The target is a DUF1569 domain-containing protein from a Planctomycetaceae bacterium: MSSGKKVLQGIGMATKISRRRSLTYASLDEFLEDARRLVAAEVTTVGGWSFAQILDHLAFTINASIDGFSFRGAWLIRVFVAPLLKNRMLNSPMKPGFRVPRRAAAHLPPPDTTLEKAREKLEHAIRRLAQTSPAAAHPYLGSLTAEEWVRLHLRHAELHMSFVVPVHDTQSVTNKQTRP

The starting binder is a 63-residue minibinder: SEEDEIRRNSQSQKDLKKLEDMMAELEKMEEDSEEYKALKKYFLEQLKIFADNFYPVLVALMN

Co-folded model of the target and the binder:
């Protein structure tokens, strides 16, 4: 009794743990390849956003690097803090933040966006980026070169896409977990 | 009604205010004084700590 119950409880608890992917994109082409593969696959998300919401958000940010953002960060952050963080933001994996208590981010993807619409928006945004140099100032980091913008987009994409997991890669500590 | 929540993050705003106050004090001091040099060193150390603590907030803002 007790030994069998402990085993079943361990298996049951393990089925709740879904791991984020570990991602490094060297180019926008690699990012787009990953996105297209996942659109064609069965996926789950391990965060609060759907896959469609993730793609819509990434498309928004890419377009904003061309079109501009509607706000600026606080002066002391822009002048003193952001320069200290710039290299980390561009060159290091972004870690998931804790849930921020605020509800307004620069962009919240619509909860009812569809995967097909979001995919199309993302592909269009990436095509725009290839044809139009991203010249907008970042709200905190200020002026960025086109290469710096692309690098930031890759780090941002790595963060959000890490939450999208193909169903065949959805692991628990039990390797034969099934979902009826 | 929740769009102002980032501006009202009380801990980040408290830490920013402390940094602003230290800058204002430095502006009043003689730059070759030992007190200026000591406060400037402390300010730069605190600025680095704030930046490290702000990094995940900045990441969340761009999410």
């Amino acid at each position: 009794m007790s030994s069998g119950k402990k085993v079943l409880q361990g298996i049951g608890m393990a089925t709740k743990i879904s791991r984020r992917r570990s991602l490094t994109y060297a180019s926008l082409d690699e990012f787009l390849e990953d996105a297209r593969r996942l659109v064609a696959a069965e996926v789950t998300t391990v965060g609060g956003w759907s896959f469609a919401q993730i793609l819509d958000h990434l498309a928004f940010t890419i377009n904003a690097s061309i079109d501009g953002f509607s706000f600026r960060g606080a002066w002391l952050i822009r002048v003193f803090v952001a320069p200290l963080l710039k290299n980390r933001m561009l060159n290091s994996p972004m870690k998931p933040g804790f849930r921020v208590p605020r509800r307004a981010a620069a962009h919240l993807p619509p909860p009812d966006t569809t995967l097909e619409k979001a995919r199309e928006k993302l592909e269009h945004a990436i095509r725009r980026l290839a044809q139009t140099s991203p010249a907008a100032a970042h709200p905190y980091l200020g002026s960025l070169t086109a290469e710096e913008w692309v690098r930031l987009h890759l780090r941002h994409a790595e963060l959000h896409m890490s939450f999208v997991v193909p169903v065949h890669d959805t692991q628990s500590v039990t390797n034969k977990q099934t979902r009826p | 009604s929740e769009e102002d929540e980032i501006r009202r993050n009380s801990q980040s705003q408290k830490d920013l205010k402390k940094l602003e106050d230290m800058m204002a004090e430095l502006e009043k001091m003689e730059e070759d004084s030992e007190e200026y040099k000591a406060l400037k060193k402390y300010f730069l150390e605190q600025l680095k700590i704030f930046a490290d603590n702000f990094y995940p907030v900045l990441v969340a803002l761009m999410n």

The binder's two helices lie against a largely hydrophobic helical stretch of the target that includes W75, L76, I77, F80, V81, L84, L85 and M89, along with the charged R88. The start of binder helix 1 meets the target loop around P101, and the binder's C-terminus reaches target H57, H156 and H160. All structures and binding effects here are computed from models, not measured. Each mutant is compared with the parent sequence, meaning the best design up to that point.

The V59Q variant shows better predicted binding. On binder helix 2, valine rests against target M89 and M94, whereas glutamine only grazes M94 and K95. Nearby, binder M62 gains contacts with target F71, A106 and P139, so the benefit may come from how this neighbor settles. V59Q joins the parent sequence.

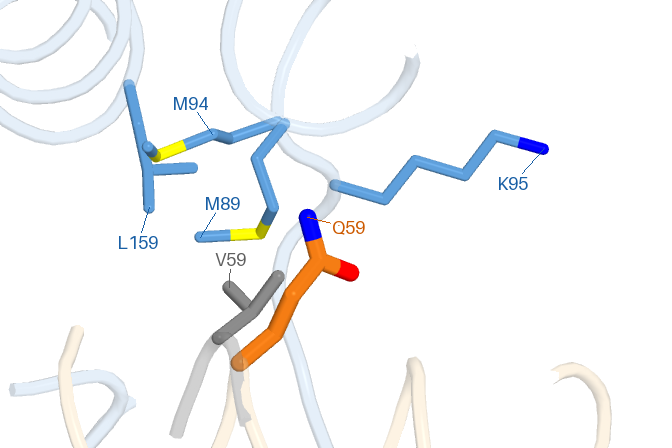
V59Q near target M89, M94, K95 and L159, with the old side chain in gray, the new one in orange and target residues in blue. Throughout, dashed lines are the polar contacts of just the one model drawn; the text follows the consensus of the predictions, so the two can differ.

N63Q likely leaves complex formation unaffected. The binder's terminal residue keeps its backbone hydrogen bonds to target H57 and H160, adds bonds to H156 and the K95 backbone, and reaches M94. However, binder M62 loses target F69, F71 and A106, which may cancel the gains. The parent keeps N63.

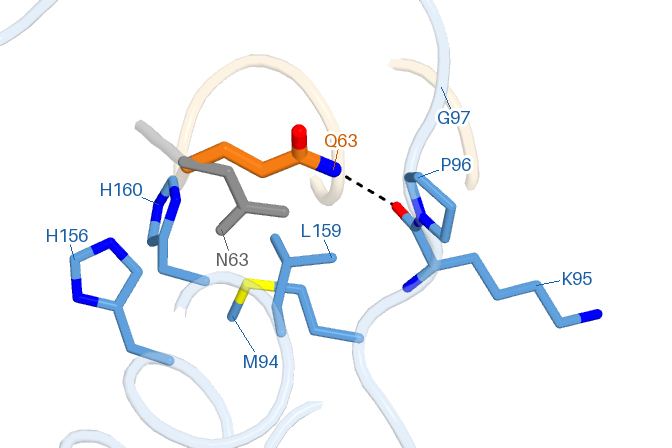
N63Q beside target M94, K95, H156, L159 and H160.

Were the binder to take on D52L, the predicted result would be a loss of binding. The aspartate on helix 2 forms a salt bridge with target R88, which leucine cannot make. Losing that charge pair is a plausible cause, though the mutant cannot be reliably placed on the target. D52 stays.

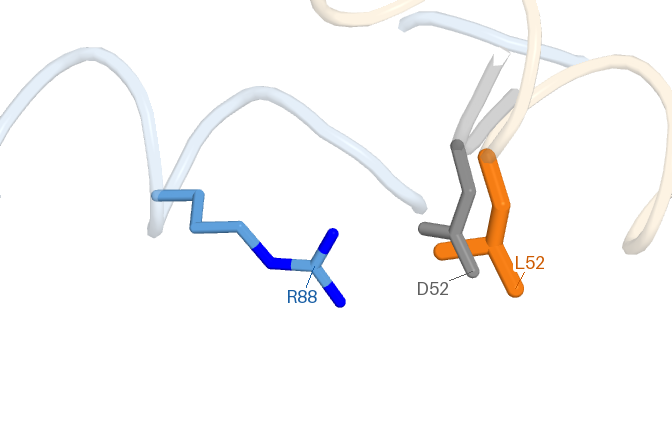
D52L opposite target R88.

The L47F variant is predicted to bind the target far worse. Leucine on helix 2 fits against target F80 and L84. The larger, rigid ring may crowd this surface, but there is no trustworthy model of the mutant complex to confirm it. The mutation is dropped.

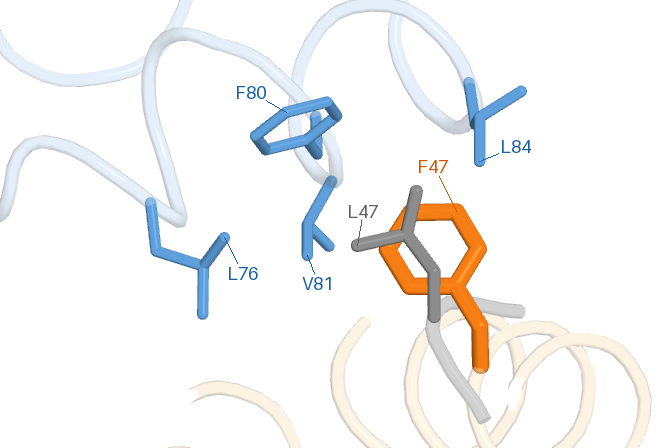
L47F among target L76, F80, V81 and L84.

After N63E, the computed affinity for the target is much lower. Asparagine touches target L159 while its backbone bonds to H57 and H160; the glutamate mutant's placement is uncertain. Because the similarly sized glutamine is tolerated, the added negative charge is the likely problem. N63 is retained.

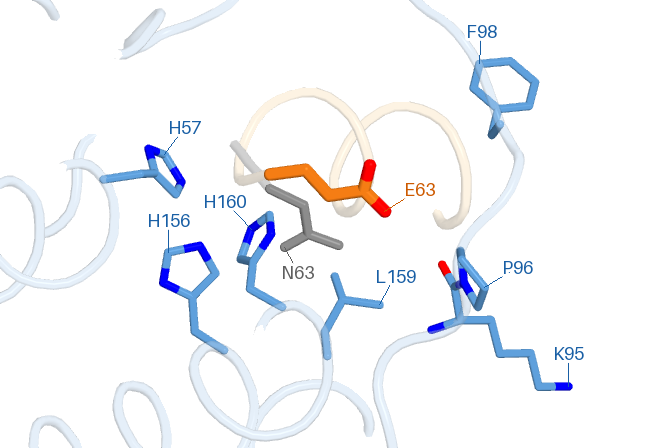
N63E with target H57, K95, H156, L159 and H160.

The L47V variant is predicted to form a much tighter complex than the parent sequence does. Valine keeps target F80 and gives up L84, while binder F43, a helical turn away, gains target L76 and F80. Together with the phenylalanine result, this suggests that a compact side chain lets the surrounding helix fit more snugly. L47V is carried forward.

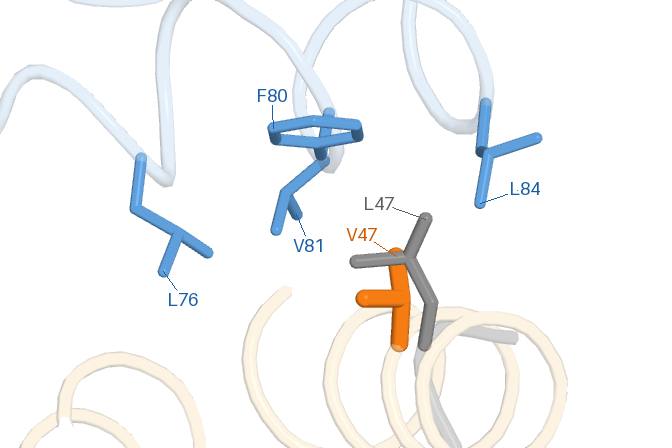
L47V among target L76, F80, V81 and L84.

The M23H variant shows better binding in the model. In the parent, this helix 1 methionine touches only target F80. Histidine touches both W75 and F80, and its flat ring may suit these aromatic neighbors. Binder N63 also gains a backbone hydrogen bond to target H156. M23H enters the parent sequence.

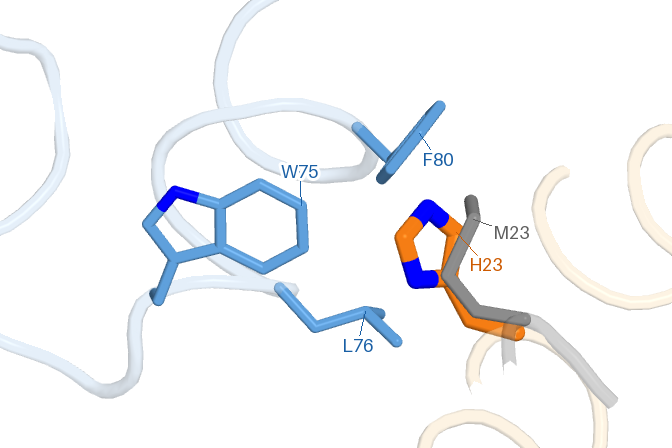
M23H beside target W75, L76 and F80.

A60D likely has little effect on complex formation. Alanine on helix 2 touches target F98. Aspartate extends to V100 and R99, forming a salt bridge with R99 and a hydrogen bond to its backbone, while binder R8 loses target F98. The cost of stripping water from a carboxylate may offset the new bonds, a reminder that extra contacts need not pay. A60 stays.

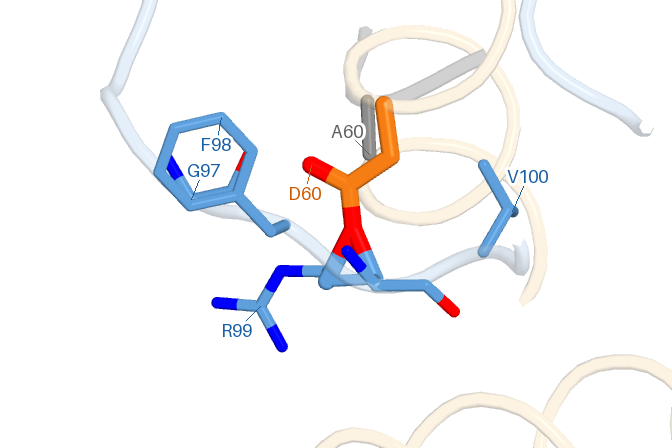
A60D along target G97, F98, R99 and V100.

Were the binder to take on R8Y, no real change in binding would be expected. Either side chain on helix 1 lies against target F98. Binder E5 trades its contacts with target F98 and the R99 backbone for one with P101, apparently an even exchange. The parent keeps R8.

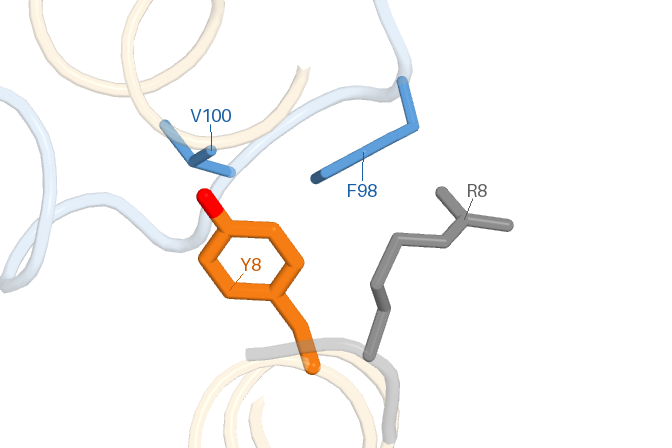
R8Y near target F98 and V100, with the old binder laid onto the new pose.

The A51I variant binds the target far worse, according to the prediction. Alanine on helix 2 sits against target L84 and L85. Isoleucine also reaches V81, but the binder shifts: its F43 loses target L76, and its F50 and F54 lose target I77. The branched side chain seems to lever the helix out of place, despite new contacts near the C-terminus. A51 is retained.

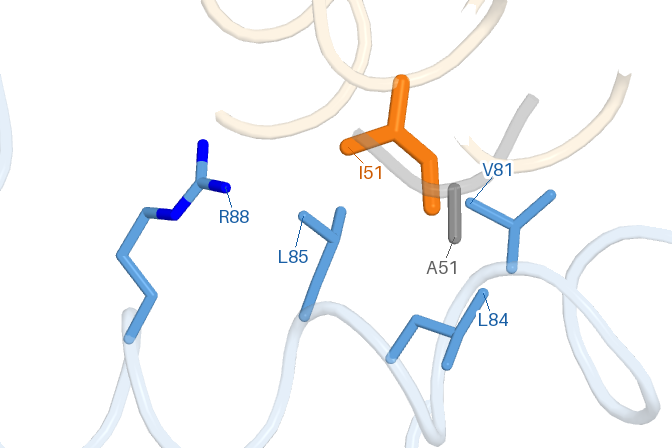
A51I facing target V81, L84, L85 and R88.

After E5F, the predicted affinity is higher. Glutamate near the start of helix 1 touches target F98 and R99 and hydrogen-bonds to the R99 backbone. Phenylalanine gives up that bond and spreads across F98, V100, P101 and A104, a nonpolar patch that probably suits a ring better than a charge. Binder E2 and I6 also gain target P101, and binder D4 gains target F98. E5F is carried forward.

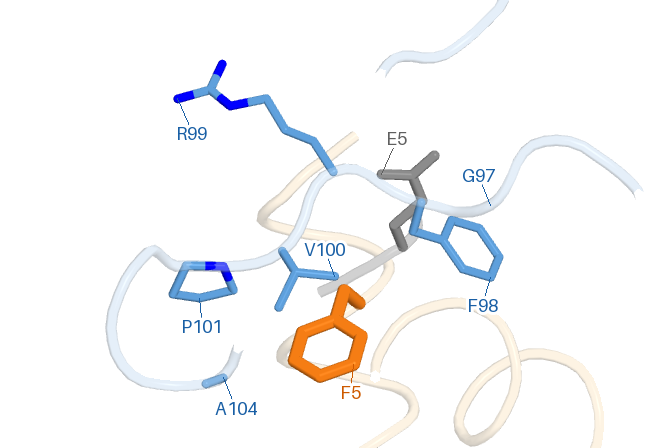
E5F against target F98, R99, V100, P101 and A104.

The modelled complex with the F50Y variant is about as tight as the parent's. Phenylalanine on helix 2 contacts target I77 and V81, while tyrosine keeps only V81. The hydroxyl finds no hydrogen-bond partner on the target, and the shared ring may be enough to hold the position. F50 stays.

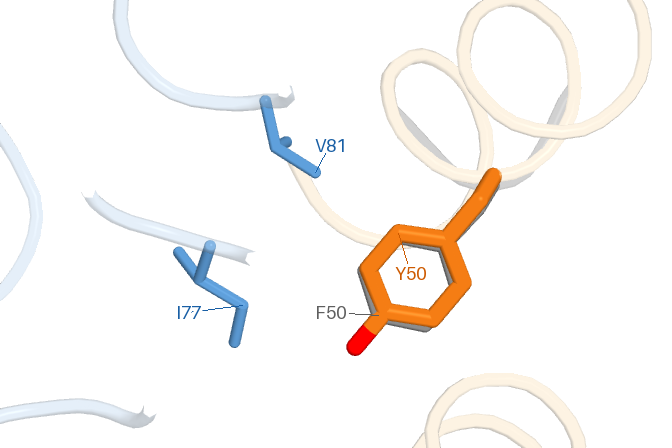
F50Y beside target I77 and V81.

The V47Y variant shows much poorer predicted binding. Valine now touches target F80 and V81; tyrosine adds L84 and a hydrogen bond to the F80 backbone. Yet binder F43, F54 and L58 lose target L76, Y140 and M89, respectively. As with phenylalanine here, bulk is the likely cause, disturbing the helix more than gains near the C-terminus can repay. The parent keeps V47.

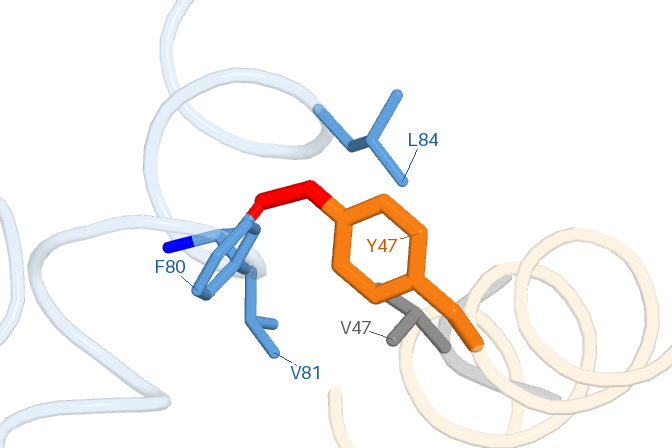
V47Y facing target F80, V81 and L84.

R8L likely leaves complex formation as it is. Leucine preserves the contact with target F98, though binder L61 loses a backbone hydrogen bond with target A106. Since arginine, tyrosine and leucine fare alike, the charge at this position seems unimportant. R8L is not adopted.

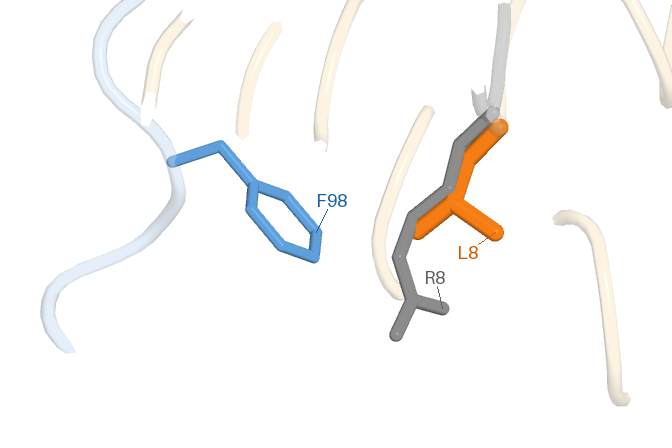
R8L next to target F98.

Were the binder to take on A51L, the expected result would be a large loss of binding. Like isoleucine, leucine adds target V81 to alanine's contacts with L84 and L85. Farther along, binder L61 loses target Y140 and its backbone bond with A106. Both larger side chains fare badly, which suggests there is little room here. A51 stays.

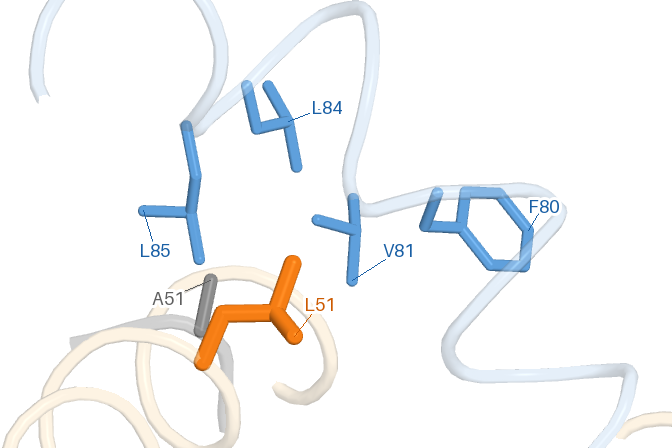
A51L among target F80, V81, L84 and L85.

The D4Y variant is predicted to bind the target about equally well. Aspartate and tyrosine on helix 1 both touch only target F98, so the ring finds no new partner. Binder E2 gains target R99 and V100 without evident benefit. D4 is retained.

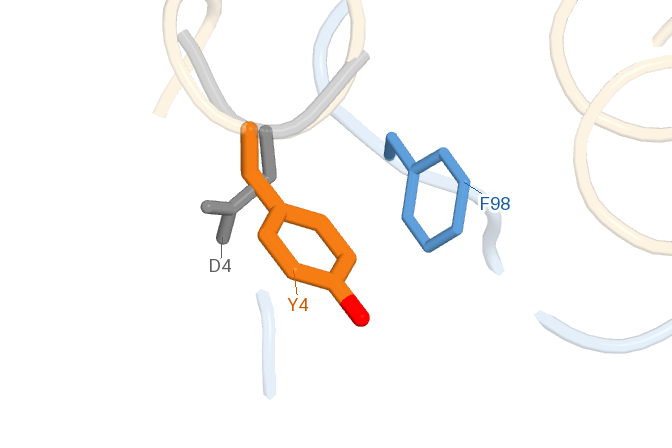
D4Y next to target F98.

The best design carries E5F+M23H+L47V+V59Q and is predicted to bind far better than the start, with a confidently modelled interface. Its sequence is: SEEDFIRRNSQSQKDLKKLEDMHAELEKMEEDSEEYKALKKYFLEQVKIFADNFYPVLQALMN

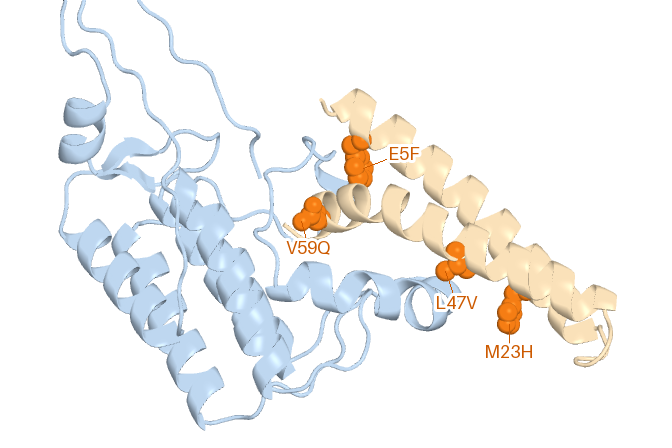
The whole final complex, with the target in pale blue, the binder in pale orange and the side chains that differ from the start as orange spheres.

The predictions favor a binder that lays a closely fitted hydrophobic face along the target helix from W75 to M89. Binder F43, F50, F54, Y55 and L58 supply the large side chains, while position 47 does best with a compact valine and position 51 with alanine. An aspartate at binder position 52 pairs with target R88, and a histidine at 23 meets target W75 and F80.

Around the target's loops, the predictions favor phenylalanine at binder position 5 for the patch from F98 to A104, and glutamine over valine at 59, with binder M62 reaching target F71, A106 and P139. Position 63 suits a neutral amide, while positions 4, 8, 50 and 60 accept the substitutions tried without gain. The changes to avoid are aromatic rings at 47, larger side chains at 51, removal of the acid at 52 and an acidic side chain at 63.